The target was the phosphocarrier protein HPr from Tessaracoccus.

Target sequence: MAVGIVVVSHSRRLAEAAVDLALQMVHDDPPPIALAAGTIDGGIGTDATAVTSAISEVDQGDGVVIFVDIGSAVMSAELGIELYGFGGHDIRVLAAPFVEGIMAGVIKVASGAGIDEVEAECVAAMGPKQAHLGTPEQVSAAPESNRSAQARGEARLVNEAGLHARPAAMFVAKARQFDAQVLVSKGVIGPAPATSSIGLATLDARMGDSLFIEATGAQAQEAVDALVRLIESDFAG

Starting minibinder sequence: NHLTPEEKEEEEAEKEDYAEIFALGIAELKEILEEIAKAIKSGTLTKALLAKLQQQINAMLIVGFMYKRKFLQ

This is the structural model for those sequences.
Amino acid sequence: MAVGIVVVSHSRRLAEAAVDLALQMVHDDPPPIALAAGTIDGGIGTDATAVTSAISEVDQGDGVVIFVDIGSAVMSAELGIELYGFGGHDIRVLAAPFVEGIMAGVIKVASGAGIDEVEAECVAAMGPKQAHLGTPEQVSAAPESNRSAQARGEARLVNEAGLHARPAAMFVAKARQFDAQVLVSKGVIGPAPATSSIGLATLDARMGDSLFIEATGAQAQEAVDALVRLIESDFAG
Amino acid sequence: NHLTPEEKEEEEAEKEDYAEIFALGIAELKEILEEIAKAIKSGTLTKALLAKLQQQINAMLIVGFMYKRKFLQ
Repeated sequence: MAVGIVVVSHSRRLAEAAVDLALQMVHDDPPPIALAAGTIDGGIGTDATAVTSAISEVDQGDGVVIFVDIGSAVMSAELGIELYGFGGHDIRVLAAPFVEGIMAGVIKVASGAGIDEVEAECVAAMGPKQAHLGTPEQVSAAPESNRSAQARGEARLVNEAGLHARPAAMFVAKARQFDAQVLVSKGVIGPAPATSSIGLATLDARMGDSLFIEATGAQAQEAVDALVRLIESDFAG
Repeated sequence: NHLTPEEKEEEEAEKEDYAEIFALGIAELKEILEEIAKAIKSGTLTKALLAKLQQQINAMLIVGFMYKRKFLQ
């Protein structure tokens, strides 16, 4: 029996590619691996119930390690563990790099290592790259790569309560006025669709946080401009 | 319990905000389900519409989990 591997990602293609790369290092018995990545239509997103199903698929009683791509996937992974519901089972979301961690994990599980050794190796997997390069200064700003009509904006929350129920509802109502698909992020948390007040609430955005707004569609720029003004006006209307 | 009167009032207000966000989530879920029912009847149901349902349910579960962590253990 072996430690199970779950890969949680907003992107199915990213998860598949990372696993494919890692499996090049294993020739005999691949470890039990399952993916919880993307949405039903192949889009970007995570799904806690998919995480629960993936855990169930790979849990052989010797533990499960879970890799996540970006920070907002952590919540989906943690909820998936909670929904799985077996407090005696050893299931860990690893503080590990995505690609290097998955590779280390696949290799270690294939060698017959237990969950403690697997976790230690995965968490340490950034070490060789970091030692070679040093700790790089973070580069902000994502490059523009979308070929469609795309608009982007950023606004800082100035209301004391942040993006709570009433501001979230106002945001959704404003976004609906435009022929545009709008996504909202807080740093690496999200994206959440502007069609869902409860989706926006998952961002847990508070006074002083910056929201990144991205829109596509016929009125994408108008939508972004209006939503930035809404946030900067303290949701005045 | 050990909360000051002011802290108790803030906690009650926060719980009411969660109640309001769930009410909004329920209304939004009903809209999605109505759209799905219409799409089934007209033969136009898409995976994109099902993904909208999937993401709405996931958001409701996450907010419920946030509430549980804060107020229920």

All structures and binding outcomes described here were predicted computationally, and none was measured in an experiment.

## Variant 1: K52E, N58E

The binder carrying K52E and N58E was predicted to match the starting design, the first template, in binding the target. On the binder's second helix, N58 had hydrogen-bonded to the backbone of target T46 and A48. E58 bonded to both residues and to target S76, but lay near the target's D47, where repulsion may have offset the gain. Position 52 only grazed the target in either form. The template was retained.

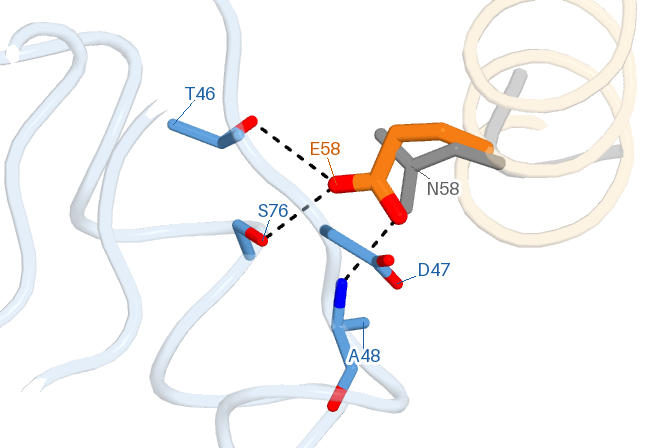
N58E beside target T46, D47, A48 and S76, with the old side chain in gray, the new one in orange and target residues in blue. Here and below, any dashes link polar atoms that lie close in one sampled model; the text goes by what most predictions agree on, which may be fewer bonds.

## Variant 2: Q56Y, M66L, R69M

The Q56Y/M66L/R69M form was predicted to grip the target less tightly and was set aside. M69 rested against target M75 but lost arginine's salt bridge to target E78, a plausible cost. Y56 exchanged a hydrogen bond to target S196 for one to the backbone of target T195, while L66 kept methionine's contact with target D204.

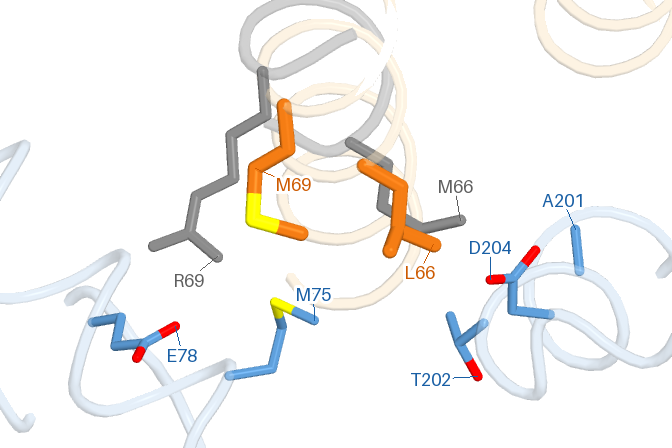
M66L and R69M near target M75, E78 and D204.

## Variant 3: I21V, L61M, M66A

Together, I21V, L61M and M66A weakened predicted binding and were not kept. In the template, I21 on the first helix lay against target A165, S197, I198 and A201, M66 met target D204, and L61 was marginal. Shortening two contacting side chains may have loosened the fit, but the variant could not be placed reliably on the target.

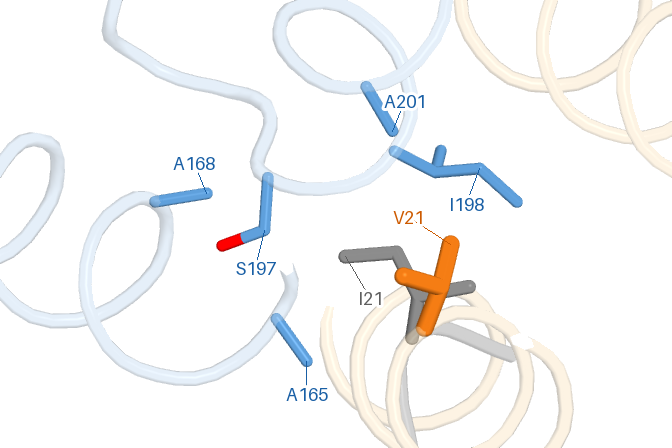
I21V with target A165, S197, I198 and A201.

## Variant 4: E20I, E28N, K47N

With E20I, E28N and K47N, the binder was predicted to fall far short of the template, which was retained. E28 had hydrogen-bonded to both the side chain and backbone of target S197, an arrangement that the shorter, neutral asparagine might not reproduce. E20 and K47 had touched target A165 and D41, respectively. No dependable model of the complex emerged to show which contacts survived.

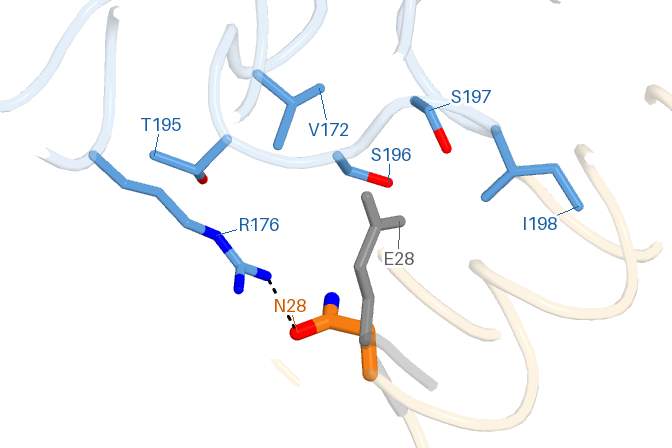
E28N with target R176, S196, S197 and I198.

## Variant 5: E28L, F65D

The E28L/F65D form had a far weaker predicted grip and was discarded. Its placement was uncertain, but either mutation could have been costly. A leucine side chain cannot make the hydrogen bonds of E28 to target S197. Aspartate, meanwhile, put a negative charge where the F65 ring had lain against target M75, L79 and the acidic E78.

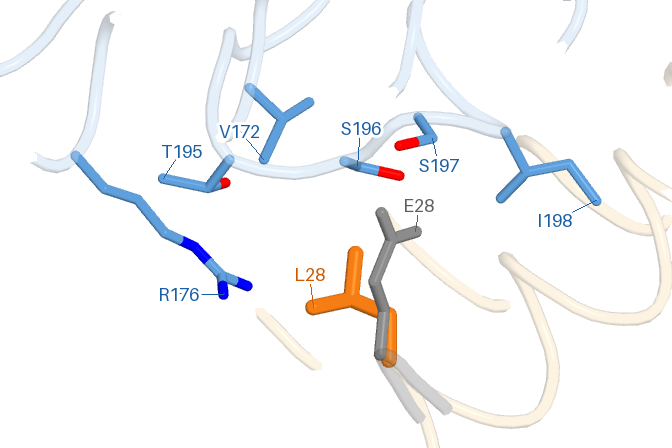
E28L near target S196, S197 and I198, with the variant superimposed on the template's pose.

## Variant 6: N58Q, K68R

N58Q and K68R were expected to leave the binder holding the target about as tightly, so the template stood. Q58 kept the hydrogen bond to the backbone of target A48 and traded that to target T46 for one to S76. R68 preserved lysine's salt bridge with target E82. Both substitutions apparently conserved the polar character of their sites.

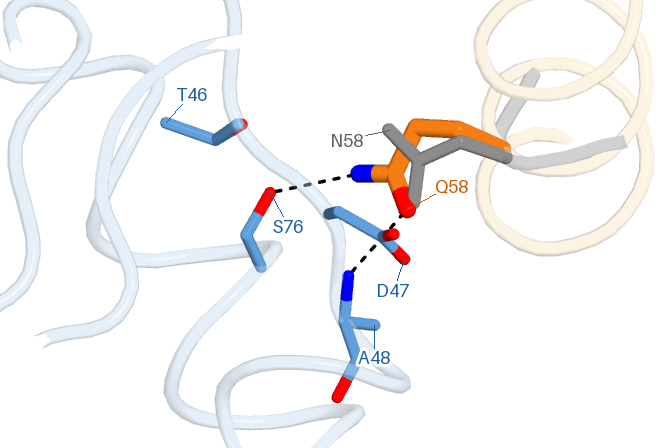
N58Q beside target T46, D47, A48 and S76.

## Variant 7: A19I, R69K

The binder bearing A19I and R69K roughly equalled the template in predicted binding and did not replace it. Neither residue at position 19 engaged the target consistently. K69 maintained the salt bridge to target E78, suggesting that either positive side chain could serve there.

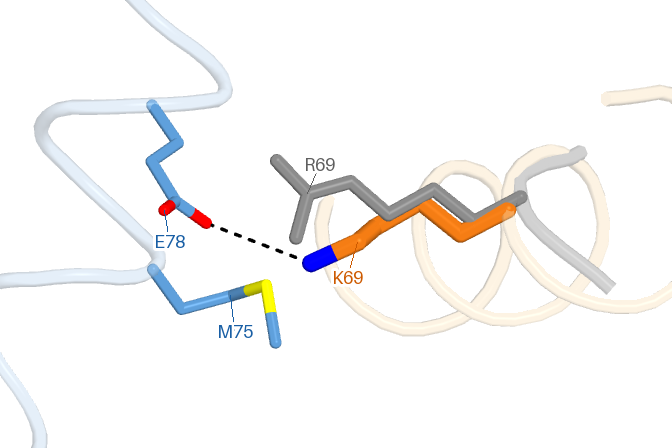
R69K beside target M75 and E78.

## Variant 8: I21N, A51T

The I21N/A51T form was modelled as gripping about as tightly as the template, which remained in place. N21 gave up isoleucine's packing against target S197, I198 and A201, but hydrogen-bonded to target H164 and the A165 backbone, while the binder's D17 lost its bonds to those same partners. T51 added hydrogen bonds to target D41, which alanine had simply rested against. Gains and losses may have cancelled.

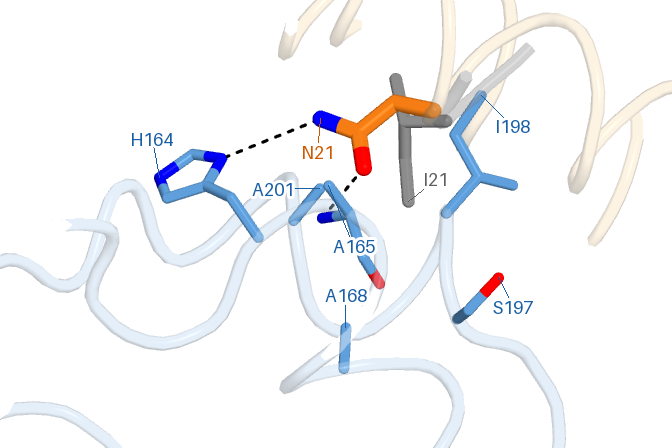
I21N among target H164, A165, S197, I198 and A201.

## Variant 9: I21F, A48P, Q56E

I21F, A48P and Q56E tightened predicted binding, and all three entered the template. F21 retained contact with target A165, S197 and A201, left I198 and reached H164 and A168, so the larger ring may have filled this site better. E56 kept the hydrogen bond to target S196 and gained packing against I198. P48 settled against target D41, which alanine had only brushed. The individual contributions could not be separated.

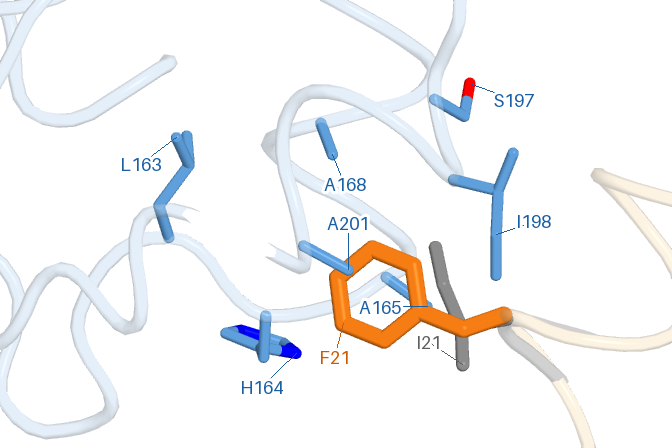
I21F among target H164, A165, A168, S197 and A201.

## Variant 10: Q55E, M60F

The binder carrying Q55E and M60F was predicted to underperform the new template and was dropped. E55 still touched target T39 but lost glutamine's hydrogen bond to the backbone of target T46, perhaps because a carboxylate cannot donate one. F60 lay against target I198, as methionine had. Elsewhere, the binder's E28 lost its bond to the backbone of that isoleucine.

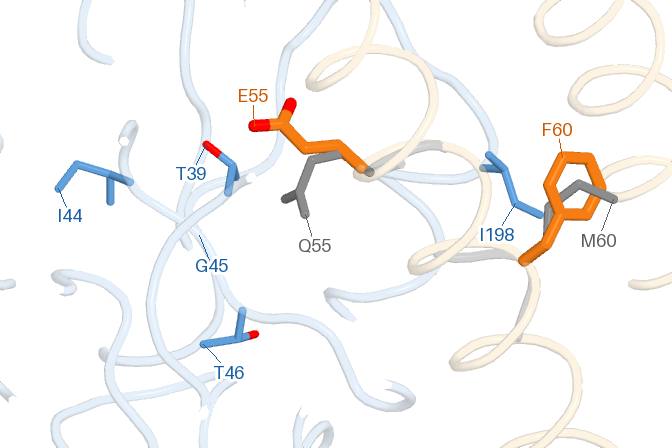
Q55E and M60F with target T39, T46 and I198.

## Variant 11: E14W, L61M

The E14W/L61M form was computed to hold the target less tightly and was not adopted. W14 replaced a salt bridge to target R206 with packing against target L163, H164 and R206 and a hydrogen bond to H164. The binder's E10 and E11 took up pairing with that arginine, and M61 met target T49 more fully than leucine had. These contacts did not readily explain the decline.

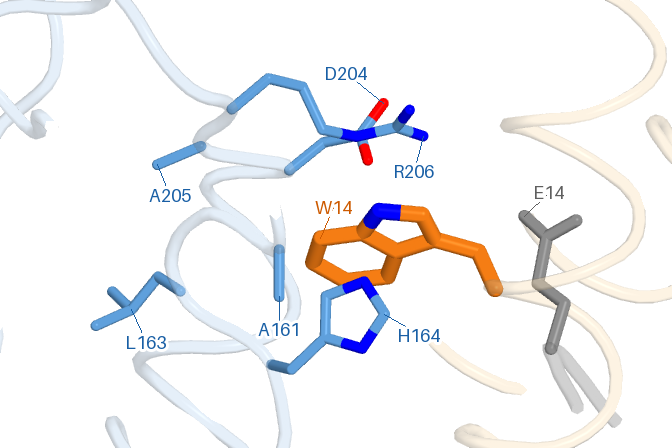
E14W beside target L163, H164 and R206.

## Variant 12: D17S, L50M, K70E

D17S, L50M and K70E were expected to loosen binding, and the template was kept. S17 still touched target H164 but lacked aspartate's hydrogen bond to the backbone of target A165, possibly because serine was too short. Position 50 remained peripheral. K70E removed a positive charge near target R206 without establishing a lasting contact.

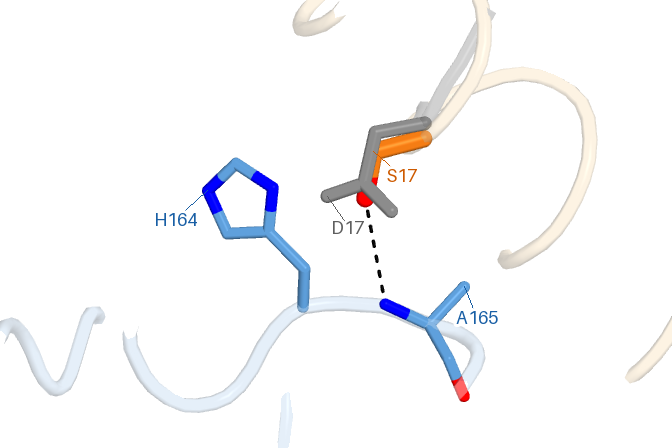
D17S beside target H164 and A165.

## Variant 13: V63M, K70I

With V63M and K70I, the binder fell below the template in predicted binding and was set aside. M63 met the same target residues as valine, I198, A201 and T202, but the binder's E28 and E56 lost contacts with target I198. The longer side chain may have disturbed the surrounding fit. I70 removed the like charge near target R206 but found no stable partner.

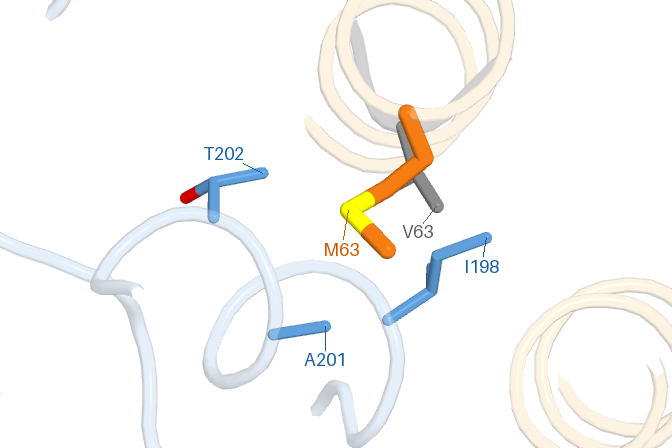
V63M against target I198, A201 and T202.

## Variant 14: F22L, K47Y, M66F

The F22L/K47Y/M66F form had a weaker predicted grip and was not carried forward. F66 lay against target M75 and T202 instead of D204, while the binder's F65 and V63 lost their respective contacts with those two residues. The ring may therefore have displaced its neighbours. Y47 added target I40 to lysine's contact with D41, and position 22 still only skimmed target I198.

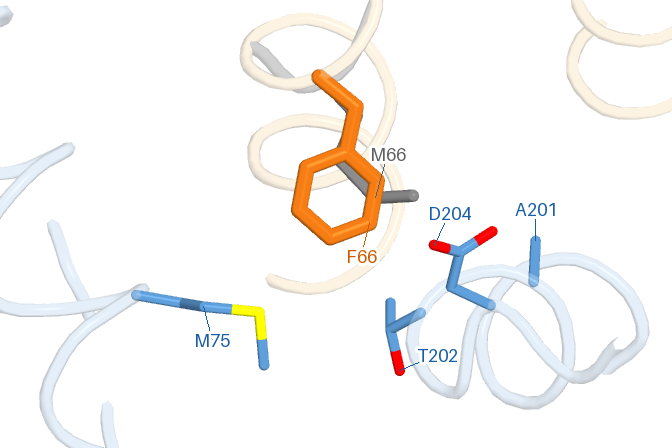
M66F among target M75, T202 and D204.

## Variant 15: D17N, E28H, A59T

D17N, E28H and A59T left predicted binding far weaker, and the template was unchanged. E28 had bonded to the side chain of target S197 and the backbone of S197 and I198, a network that histidine might struggle to reproduce. A59 had also touched target I198, and D17 had bonded to the backbone of target A165. Without a reliable binding geometry, the cause remained uncertain.

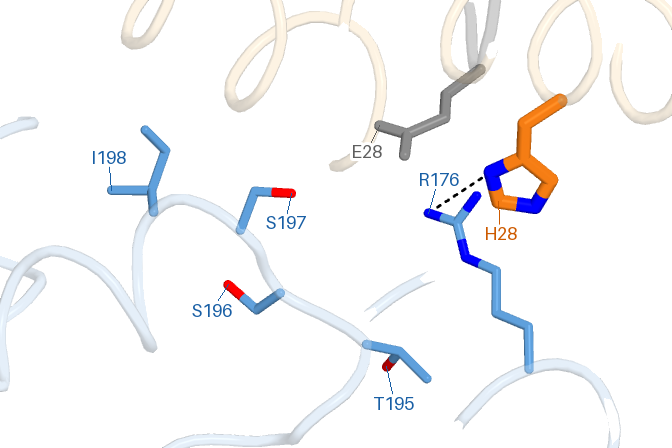
E28H with target R176, S196, S197 and I198.

## Variant 16: E28H, L50T, N58M

The binder bearing E28H, L50T and N58M was predicted to underperform the template by a wide margin and was discarded. It could not be positioned with confidence. Methionine lacked the amide through which N58 had bonded to target T46 and A48, whereas L50 had been peripheral. Replacing E28 had once more accompanied a large loss, implicating its hydrogen bonds, although it was never mutated alone.

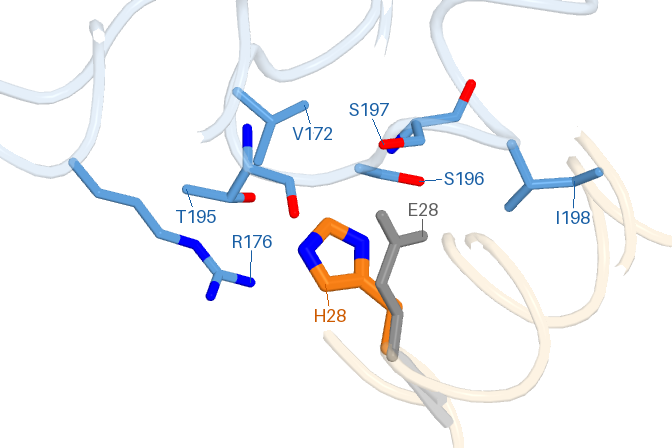
E28H near target S196, S197 and I198, with the variant overlaid on the template's pose.

## Variant 17: D17N, M60F

The D17N/M60F form was predicted to grip more tightly and became the template. N17 preserved the contact with target H164 and the hydrogen bond to the A165 backbone, while F60 succeeded methionine against target I198. An aromatic ring may suit that nonpolar surface, but the unchanged partners offered no clear explanation. Each mutation had appeared in a weaker variant, so the accompanying changes evidently mattered.

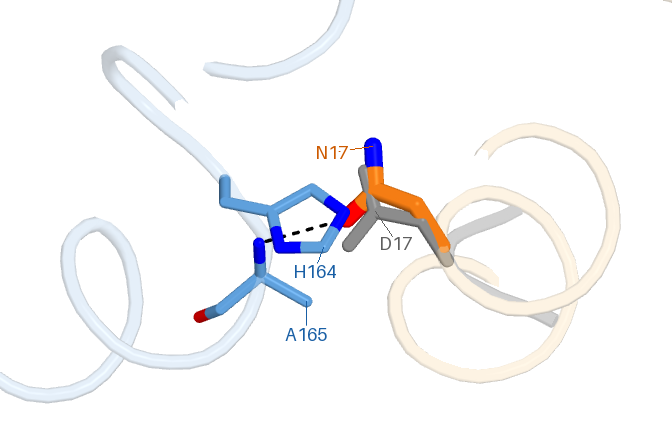
D17N beside target H164 and A165.

## Variant 18: I26D, Q54R

I26D and Q54R strengthened predicted binding, and both were kept. D26 formed a salt bridge with target R13, where isoleucine had made no persistent contact. R54 abandoned glutamine's hydrogen bonds to target D47 and the I40 backbone for a salt bridge with target E100. The binder also shifted: its K47, P48 and A51 left target D41, while its L33 and I57 met target A17 and V99, respectively. The complementary charges may have favored this new placement.

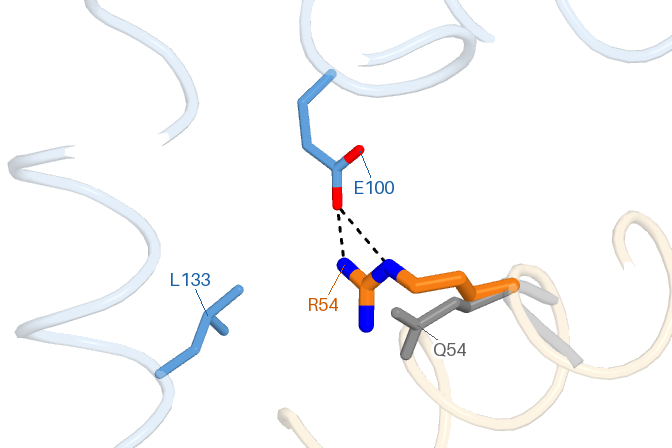
Q54R with target E100 and L133, the previous binder superimposed on the new pose.

## The final design and the target's preferences

The best design was variant 18, which carried D17N, I21F, I26D, A48P, Q54R, Q56E and M60F. It was predicted to bind far better than the starting design, and its interface was modelled with confidence.

Final sequence: NHLTPEEKEEEEAEKENYAEFFALGDAELKEILEEIAKAIKSGTLTKPLLAKLRQEINAFLIVGFMYKRKFLQ

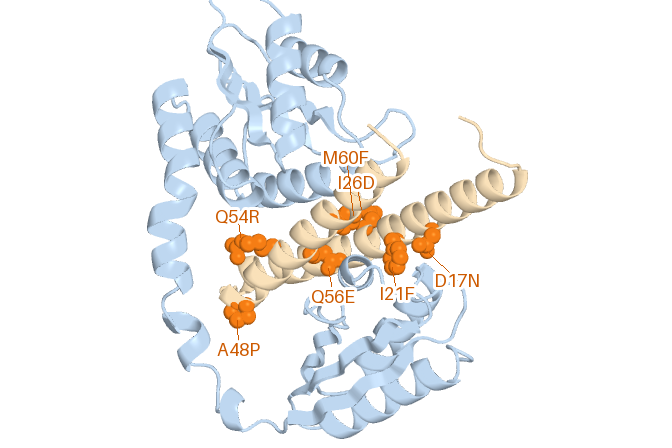
The final complex, with the target in pale blue, the binder in pale orange and side chains differing from the start as orange spheres.

The predictions favored a binder built around target S196, S197 and I198. Its clearest requirement appeared to be glutamate at position 28, hydrogen-bonded to target S197. Nearby, the binder's E56 bonded to target S196, and its nonpolar F22, A59, F60 and V63 enclosed target I198. At target H164 and A165, the favored combination was an aromatic residue at binder position 21 and a polar one at 17 able to reach the backbone. In the final placement, an acid at 26 and a base at 54 complemented target R13 and E100, with hydrophobic binder residues covering target L14, A17 and V99.

The predictions argued most strongly against replacing E28. Variants that replaced M66, enlarged V63, shortened residue 17, or introduced Q55E, E14W or L61M also fared worse, and additional contacts did not by themselves ensure improvement. Because mutations were always made in combination, these preferences for individual positions remain inferences.